# Tuning a nanobody against ribosome hibernation promoting factor

The target is ribosome hibernation promoting factor from Gammaproteobacteria: MQIRINGQQNGQQLDVTESLKEYVSGKMAKLERHFEQINNVRIVLNVRKTNQTAEASLVLNGKEAYAKSQHDDMYAAIDLLVAKLDRQVIKHKEKLIKY

The starting nanobody, numbered sequentially along its chain: QVQLQESGGGLVQAGGSLRLSCAASGSIGDIVVMGWYRQAPGKEREFVATINSGGHAKYADSVKGRFTISRDNAKNTVYLQMNSLKPEDTAVYYCAVWAFNPFPPDTIDEYWGQGTQVTVSS

Folding the sequences together gives this model.
């Protein structure tokens, strides 16, 4: 799984801390345990004083998935983001399993 | 039906301590984030603290060093230990939970408690 993580503040690029990179990468790696063909993972962390935004796009077997979450805490915003993506990955996998 | 049951509020002297608890029960899916907010008379609801599933906590500047948030994931319960209480901490404290709806489609909803009164007298 290739993961690109970008940070932003006021529309300008910001270096993401190693702690946040490790946290995001660890959470995203758990998604791959559910579905092996997750590609082109791009994550944007937007830092603001009180409202942190985490958003991601990825490709599931040729189809695009997207989620965005906001919270007062960036780690919480990431948790909400990954939880939403996990549900989309599971839903996509179920569509591939035909009766 | 989701129920957030708050407890531990009350009247306390300045410098004292209280511990708030909030247990989530009912038709609630996986809990992702839990937190505490407060609303004093005539003011808007303000952020106090949050904690994610991995145990990472964030605090409002006004409570850092005095309040501690924790959670027990097995009990779907969040706690707020409030030490060195001041009269300006007087407010209704609300528990907040971000969790999946157990019904399809799978979405994350916000759930709020009824609030518990904390009164700090001088």
């Amino acid at each position: 799984m290739q993961i690109r993580i970008n940070g932003q503040q006021n529309g300008q690029q910001l270096d993401v801390t190693e702690s946040l990179k490790e946290y995001v990468s660890g959470k995203m790696a758990k998604l791959e345990r559910h579905f092996e063909q997750i590609n082109n993972v791009r994550i944007v962390l937007n830092v603001r004083k009180t409202n942190q935004t985490a958003e991601a796009s990825l490709v599931l077997n040729g189809k695009e998935a997207y989620a965005k979450s906001q919270h007062d805490d960036m780690y919480a915003a990431i948790d909400l983001l990954v939880a939403k993506l996990d549900r989309q990955v599971i839903k996509h996998k179920e569509k591939l399993i035909k009766y | 039906q989701v129920q957030l049951q708050e407890s531990g509020g009350g009247l306390v002297q300045a410098g004292g301590s209280l511990r708030l608890s909030c247990a989530a029960s009912g038709s609630i899916g996986d809990i992702v984030v839990m937190g505490w907010y407060r609303q004093a008379p005539g003011k808007e609801r303000e952020f106090v603290a949050t904690i994610n599933s991995g145990g990472h906590a964030k605090y409002a500047d006004s409570v850092k060093g005095r309040f501690t948030i924790s959670r027990d994931n097995a009990k779907n319960t969040v706690y707020l230990q409030m030490n060195s209480l001041k009269p300006e901490d007087t407010a209704v404290y609300y528990c907040a939970v971000w969790a999946f709806n157990p019904f399809p489609p799978d979405t994350i909803d916000e759930y709020w408690g009824q609030g518990t009164q904390v009164t700090v007298s001088s």

All structures and binding outcomes here are computed, and none has been checked by experiment.

1. Does swapping H to Y at position 56 and E to Q at position 110 disrupt the binder's association with the target? Prediction: No, association is promoted. In CDR2, H56 hydrogen-bonds to the target's D73 and rests against its Y75. Y56 gives up that bond but touches both Y75 and Y23, while position 110, in CDR3, has no lasting contact either way. The wider aromatic contact may be what helps, though the swaps are not tested separately. This variant becomes the reference, the best design so far and the base for further swaps.

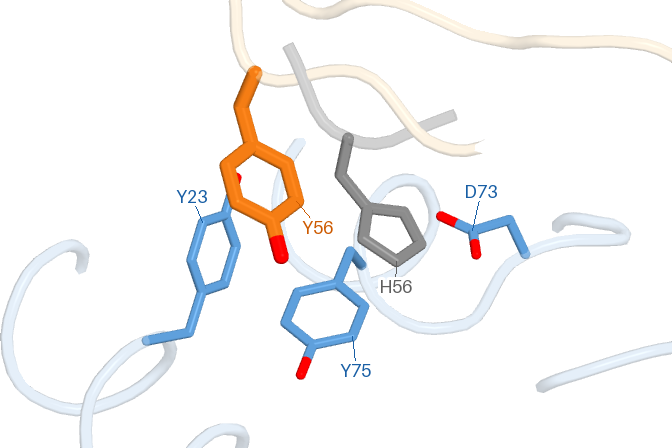
H to Y at position 56, with the old side chain gray, the new one orange and target residues Y23, D73 and Y75 blue. Only one of the repeated predictions is pictured each time, with dashes for its possible hydrogen bonds; some don't hold up in repeat predictions, and the text doesn't count them.

2. Does I to V at position 108 weaken or strengthen binding? Prediction: It weakens it. In CDR3, I108 lies against the target's L80 and K84. Valine, one carbon shorter, reaches only K84, so the lost hydrophobic contact with L80 is the likely cost.

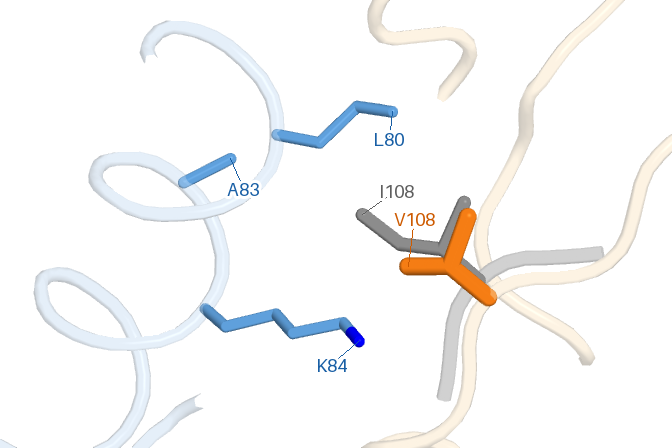
I to V at position 108, beside target L80, A83 and K84.

3. Should I expect Y to I at position 56 to boost binding? Prediction: No, expect little change. Isoleucine keeps the target's Y23 but lets go of Y75, and the binder's D106 gains a salt bridge to target K91. A ring seems optional here, but with no gain the reference keeps Y56.

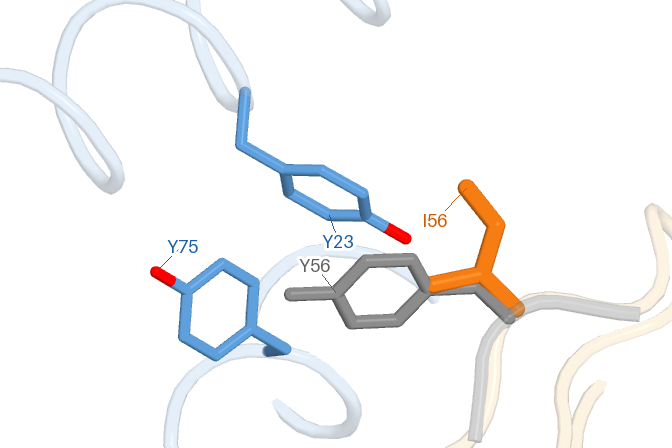
Y to I at position 56, beside target Y23 and Y75.

4. Does N to G at position 52, with Y to F at position 56, disrupt association? Prediction: No, it is essentially unaffected. N52, in CDR2, hydrogen-bonds to the target's Y23 and D79, whereas glycine only grazes D79. F56 holds on to Y23 but loses Y75. The contacts do not explain why these losses cost so little. Neither swap is kept.

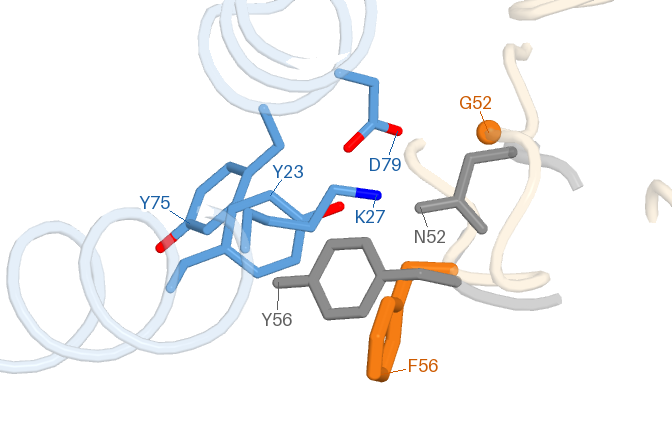
N to G at position 52 and Y to F at position 56, near target Y23, Y75 and D79.

5. Does Y to W at position 56 weaken or strengthen binding? Prediction: Neither; it's steady. Tryptophan sits against the target's Y75 and leaves Y23, the reverse of isoleucine. The site appears to accept hydrophobic side chains of quite different shapes. Y56 stays.

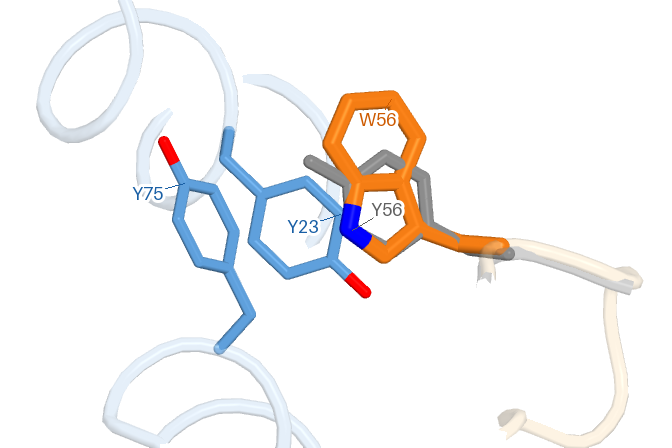
Y to W at position 56, beside target Y23 and Y75.

6. Should I expect a boost from V to I at position 33 and K to N at position 58? Prediction: No, expect a decline. In CDR1, I33 adds the target's D79 to valine's contacts with A76 and L80. In CDR2, N58 gains a hydrogen bond to target D73 but loses lysine's contact with Y75, and the binder's T50 slips off D73. Crowding at 33 is plausible, but either swap could be responsible.

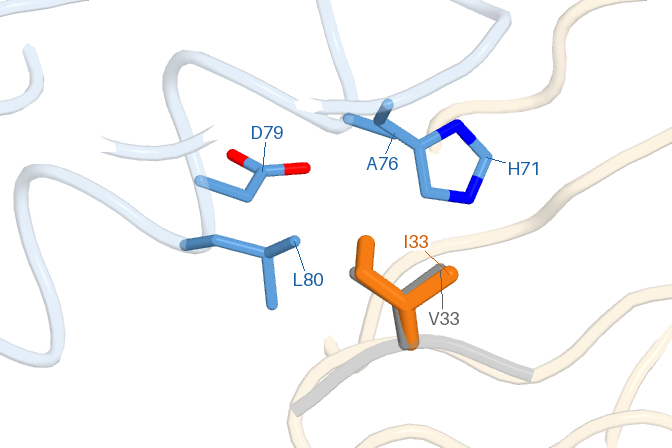
V to I at position 33, near target A76, D79 and L80.

7. Does V to K at position 33, with T to L at position 50, disrupt association? Prediction: Yes, severely. No reliable bound arrangement emerges, so the new contacts are unknown. In the reference, V33 meets the target's A76 and L80, and T50 in CDR2 meets its H71 and D73. A charge on that hydrophobic patch, or extra bulk at 50, could be at fault.

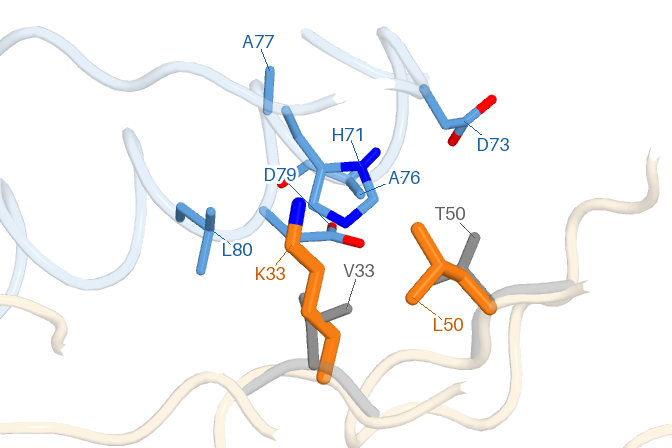
V to K at position 33 and T to L at position 50, laid onto the reference pose near target H71, D73, A76 and L80.

8. Does V to F at position 33, with I to V at position 108, weaken or strengthen binding? Prediction: It weakens it sharply. Both original residues touch the target's L80, and the variant finds no convincing pose. V108 alone is a milder setback, which suggests that the ring at 33 adds to the damage.

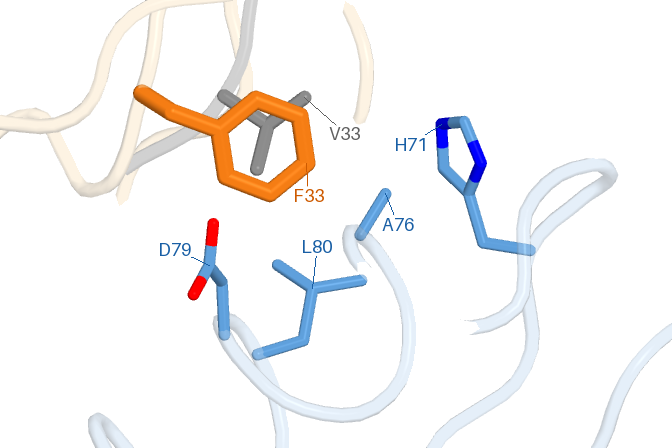
V to F at position 33, near target A76, D79 and L80.

9. Should I expect a boost from V to L at position 33 and N to V at position 52? Prediction: No, expect a steep decline. The model cannot place this binder with confidence. Leucine adds bulk beside the target's A76 and L80, and valine cannot make asparagine's hydrogen bonds to Y23 and D79. Since a glycine variant copes without those bonds, shape may matter more.

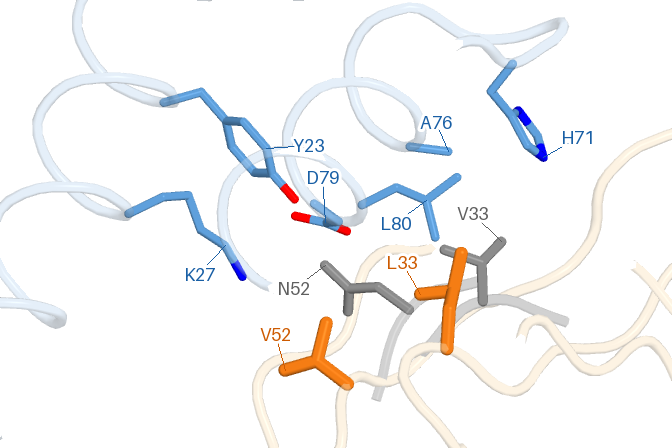
V to L at position 33 and N to V at position 52, near target Y23, A76, D79 and L80.

10. Does D to T at position 30, with F to N at position 100, disrupt association? Prediction: Yes, badly. D30 in CDR1 forms a salt bridge with the target's R87, while F100 in CDR3 lies against A83 and R87. T30 has no stable contact, and N100 just brushes R87. The binder's D106 picks up a salt bridge to R87, but its Y56, P105 and I108 all lose contacts, suggesting that the loosening spreads.

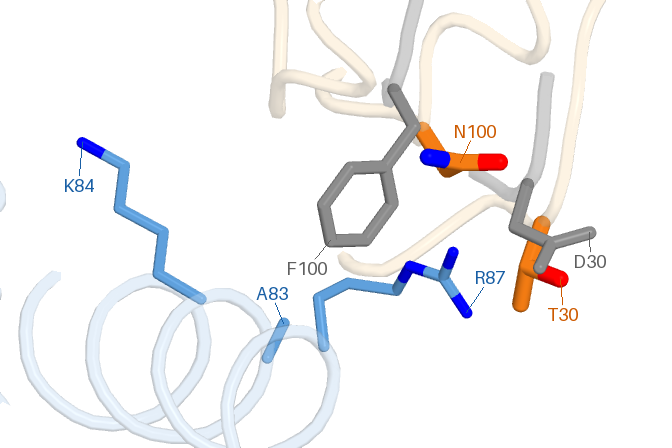
D to T at position 30 and F to N at position 100, near target A83, K84 and R87.

11. Does D to E at position 30, with V to F at position 32, weaken or strengthen binding? Prediction: It weakens it greatly. No dependable pose is found. Glutamate keeps the charge that pairs with the target's R87, though on a longer arm. Phenylalanine needs far more room than V32, which sits in CDR1 against target D79, L80 and A83.

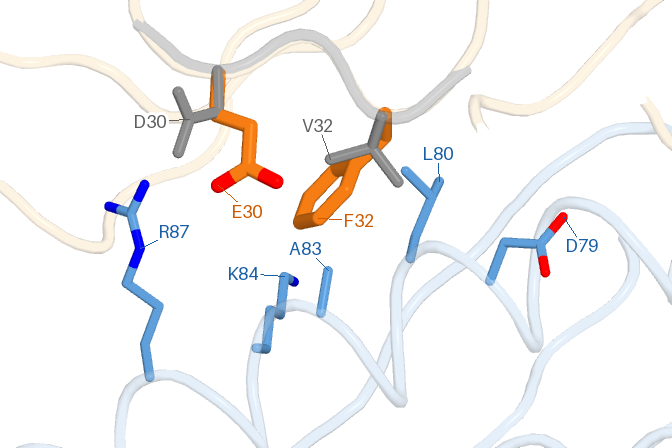
D to E at position 30 and V to F at position 32, laid onto the reference pose near target D79, L80, A83 and R87.

12. Should I expect V to F at position 32 alone to boost binding? Prediction: No, expect a large decline. Again the binder has no trustworthy placement, probably because the ring cannot fit where valine meets the target helix. This swap is enough to account for the previous result, leaving E30's effect unknown.

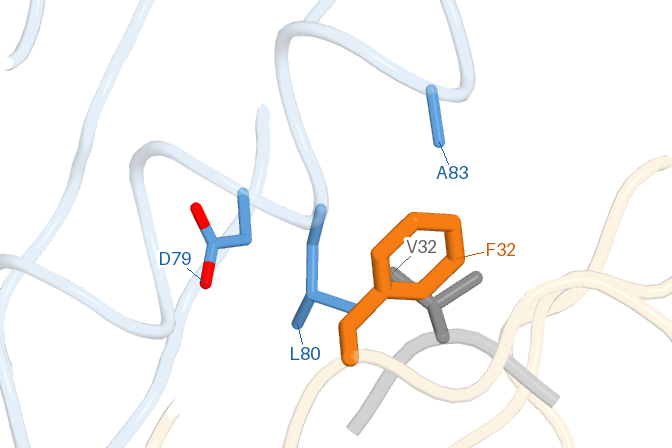
V to F at position 32, beside target D79, L80 and A83.

13. Does V to F at position 33, with F to V at position 100, disrupt association? Prediction: Yes, severely. The complex is too uncertain to read contacts from. The swaps add bulk by the target's A76 and L80 and remove it by A83 and R87. Every variant with a larger residue at 33 fares worse, although each carries another swap.

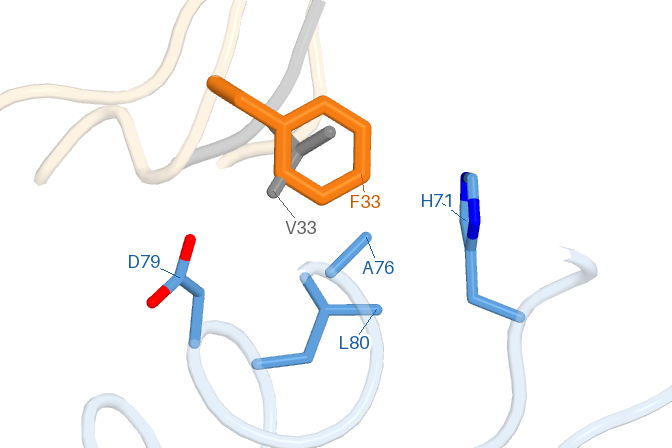
V to F at position 33, near target H71, A76 and L80.

14. Does N to H at position 52 weaken or strengthen binding? Prediction: It weakens it considerably. Histidine still hydrogen-bonds to the target's D79 and adds contact with Y75, but the bond to Y23 goes and the binder's T50 leaves D73. As glycine also lacks the Y23 bond, the ring's bulk is the likelier problem.

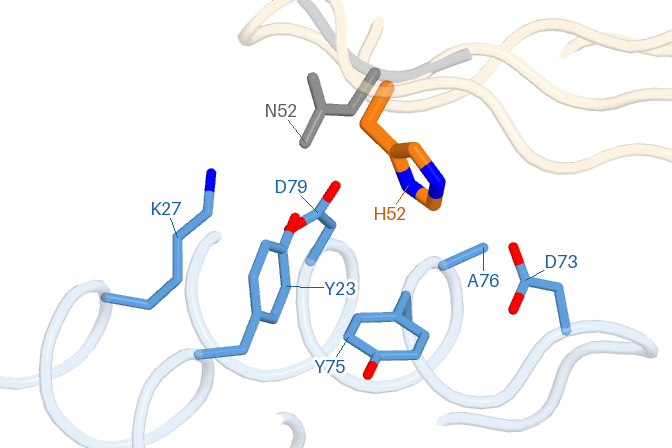
N to H at position 52, near target Y23, Y75 and D79.

15. Should I expect V to M at position 32 to boost binding? Prediction: No, expect a big drop. Methionine keeps the target's L80 and A83 but loses D79. The binder's V33 now touches target H71 and its Y56 leaves Y23, hinting that the longer side chain nudges the nanobody out of place.

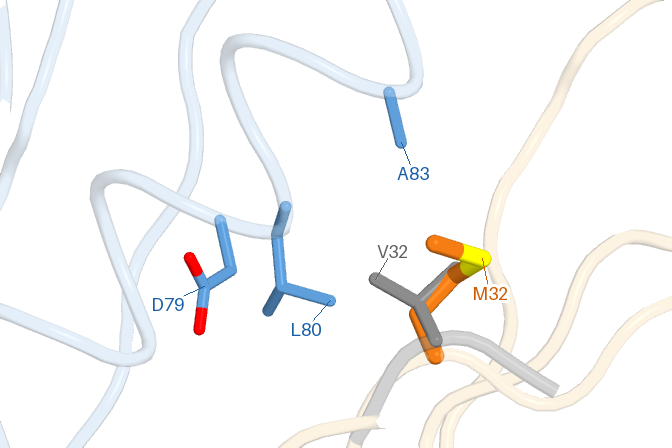
V to M at position 32, beside target D79, L80 and A83.

16. Does K to S at position 58 disrupt association? Prediction: No, association is promoted. Lysine lies against the target's D73 and Y75 without forming a salt bridge, whereas serine hydrogen-bonds to D73. A short, less flexible donor may suit this loop better. N58 makes that bond in a poorer variant, so the bond is no guarantee. The S58 variant is the new reference.

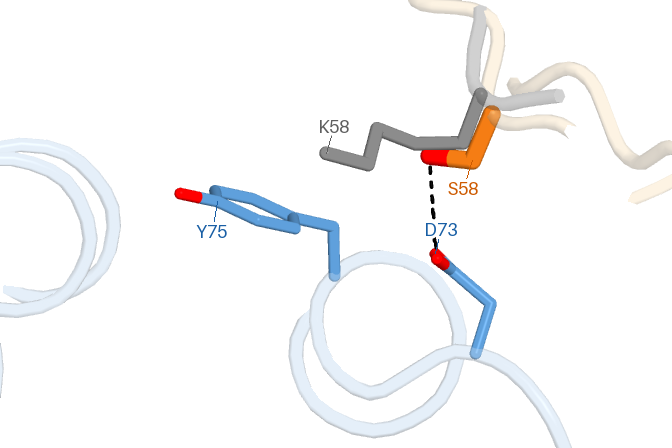
K to S at position 58, beside target D73 and Y75.

17. Does F to L at position 100 weaken or strengthen binding? Prediction: It weakens it. Phenylalanine rests against the target's A83 and R87, while leucine only skims these and K84. A broad, flat ring probably covers the arginine better.

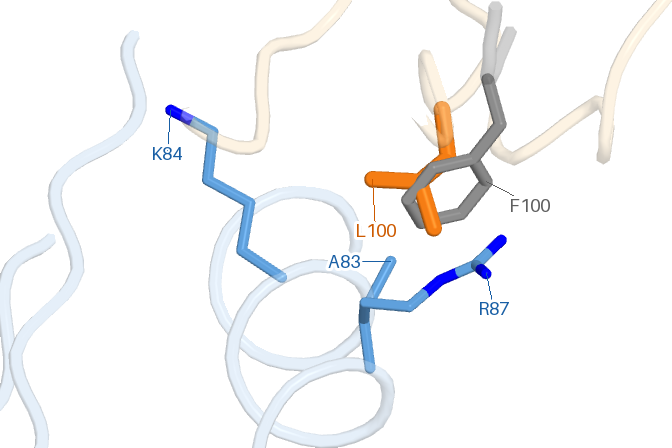
F to L at position 100, beside target A83, K84 and R87.

18. Should I expect N to H at position 52 to boost binding with S58 in place? Prediction: No, expect a decline. Histidine trades asparagine's hydrogen bonds to the target's Y23 and D79 for one to D73, and presses on Y75, A76 and D79. The binder's S53 also bonds to target K27. Despite these new contacts, the ring again seems a poor fit.

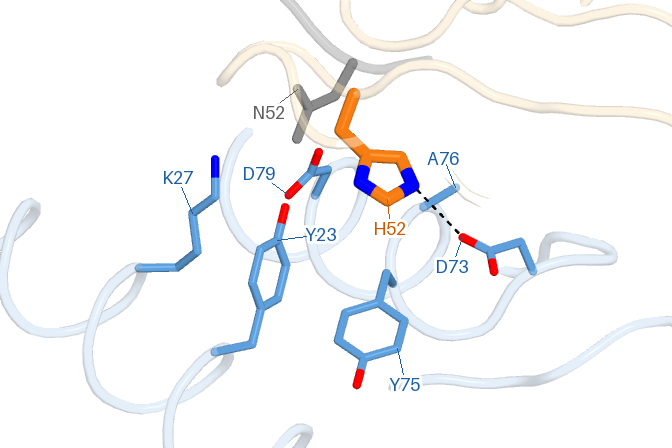
N to H at position 52, near target Y23, D73, Y75 and D79.

19. Does S to H at position 58, with P to E at position 105, disrupt association? Prediction: Yes, strongly. H58 touches the target's Y75 but drops the hydrogen bond to D73, which the binder's T50 takes up. In CDR3, P105's backbone bonds to target R87, while E105 makes no lasting contact. Losing proline's rigidity may unsettle the loop, but the swaps' effects cannot be separated.

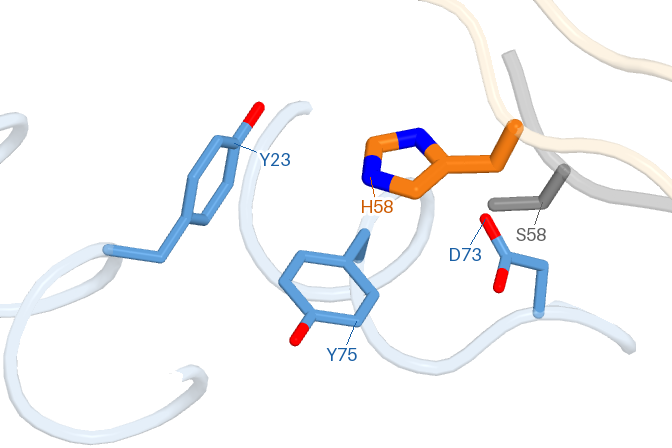
S to H at position 58, near target Y23, D73 and Y75.

The best design is variant 16, with Y56, S58 and Q110. Its modelled interface is confident, and it is predicted to bind far better than the start: QVQLQESGGGLVQAGGSLRLSCAASGSIGDIVVMGWYRQAPGKEREFVATINSGGYASYADSVKGRFTISRDNAKNTVYLQMNSLKPEDTAVYYCAVWAFNPFPPDTIDQYWGQGTQVTVSS

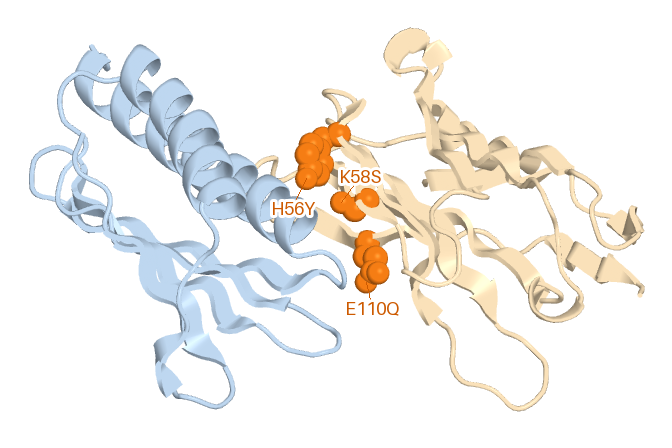
The final complex, with the target pale blue, the binder pale orange and side chains that differ from the start as orange spheres.

So what does this target want? Along its helix from A76 to R87, the predictions favor a close hydrophobic fit: compact valines at binder positions 32 and 33, an isoleucine at 108 that reaches L80, and a phenylalanine at 100 over A83 and R87. The best design also pairs its D30 with target R87, P105's backbone with R87, and D106 with K91, though none of these is tested alone.

Around the target's H71, D72 and D73, the predictions favor a small hydrogen-bond donor at binder position 58, alongside the retained Y37, F47, T50 and W98. Position 52 does best with something small, such as asparagine, and 56 accepts various hydrophobic side chains against target Y23 or Y75. The changes to avoid are extra bulk at 32, histidine at 52, smaller side chains at 100 or 108, and probably anything larger than valine at 33.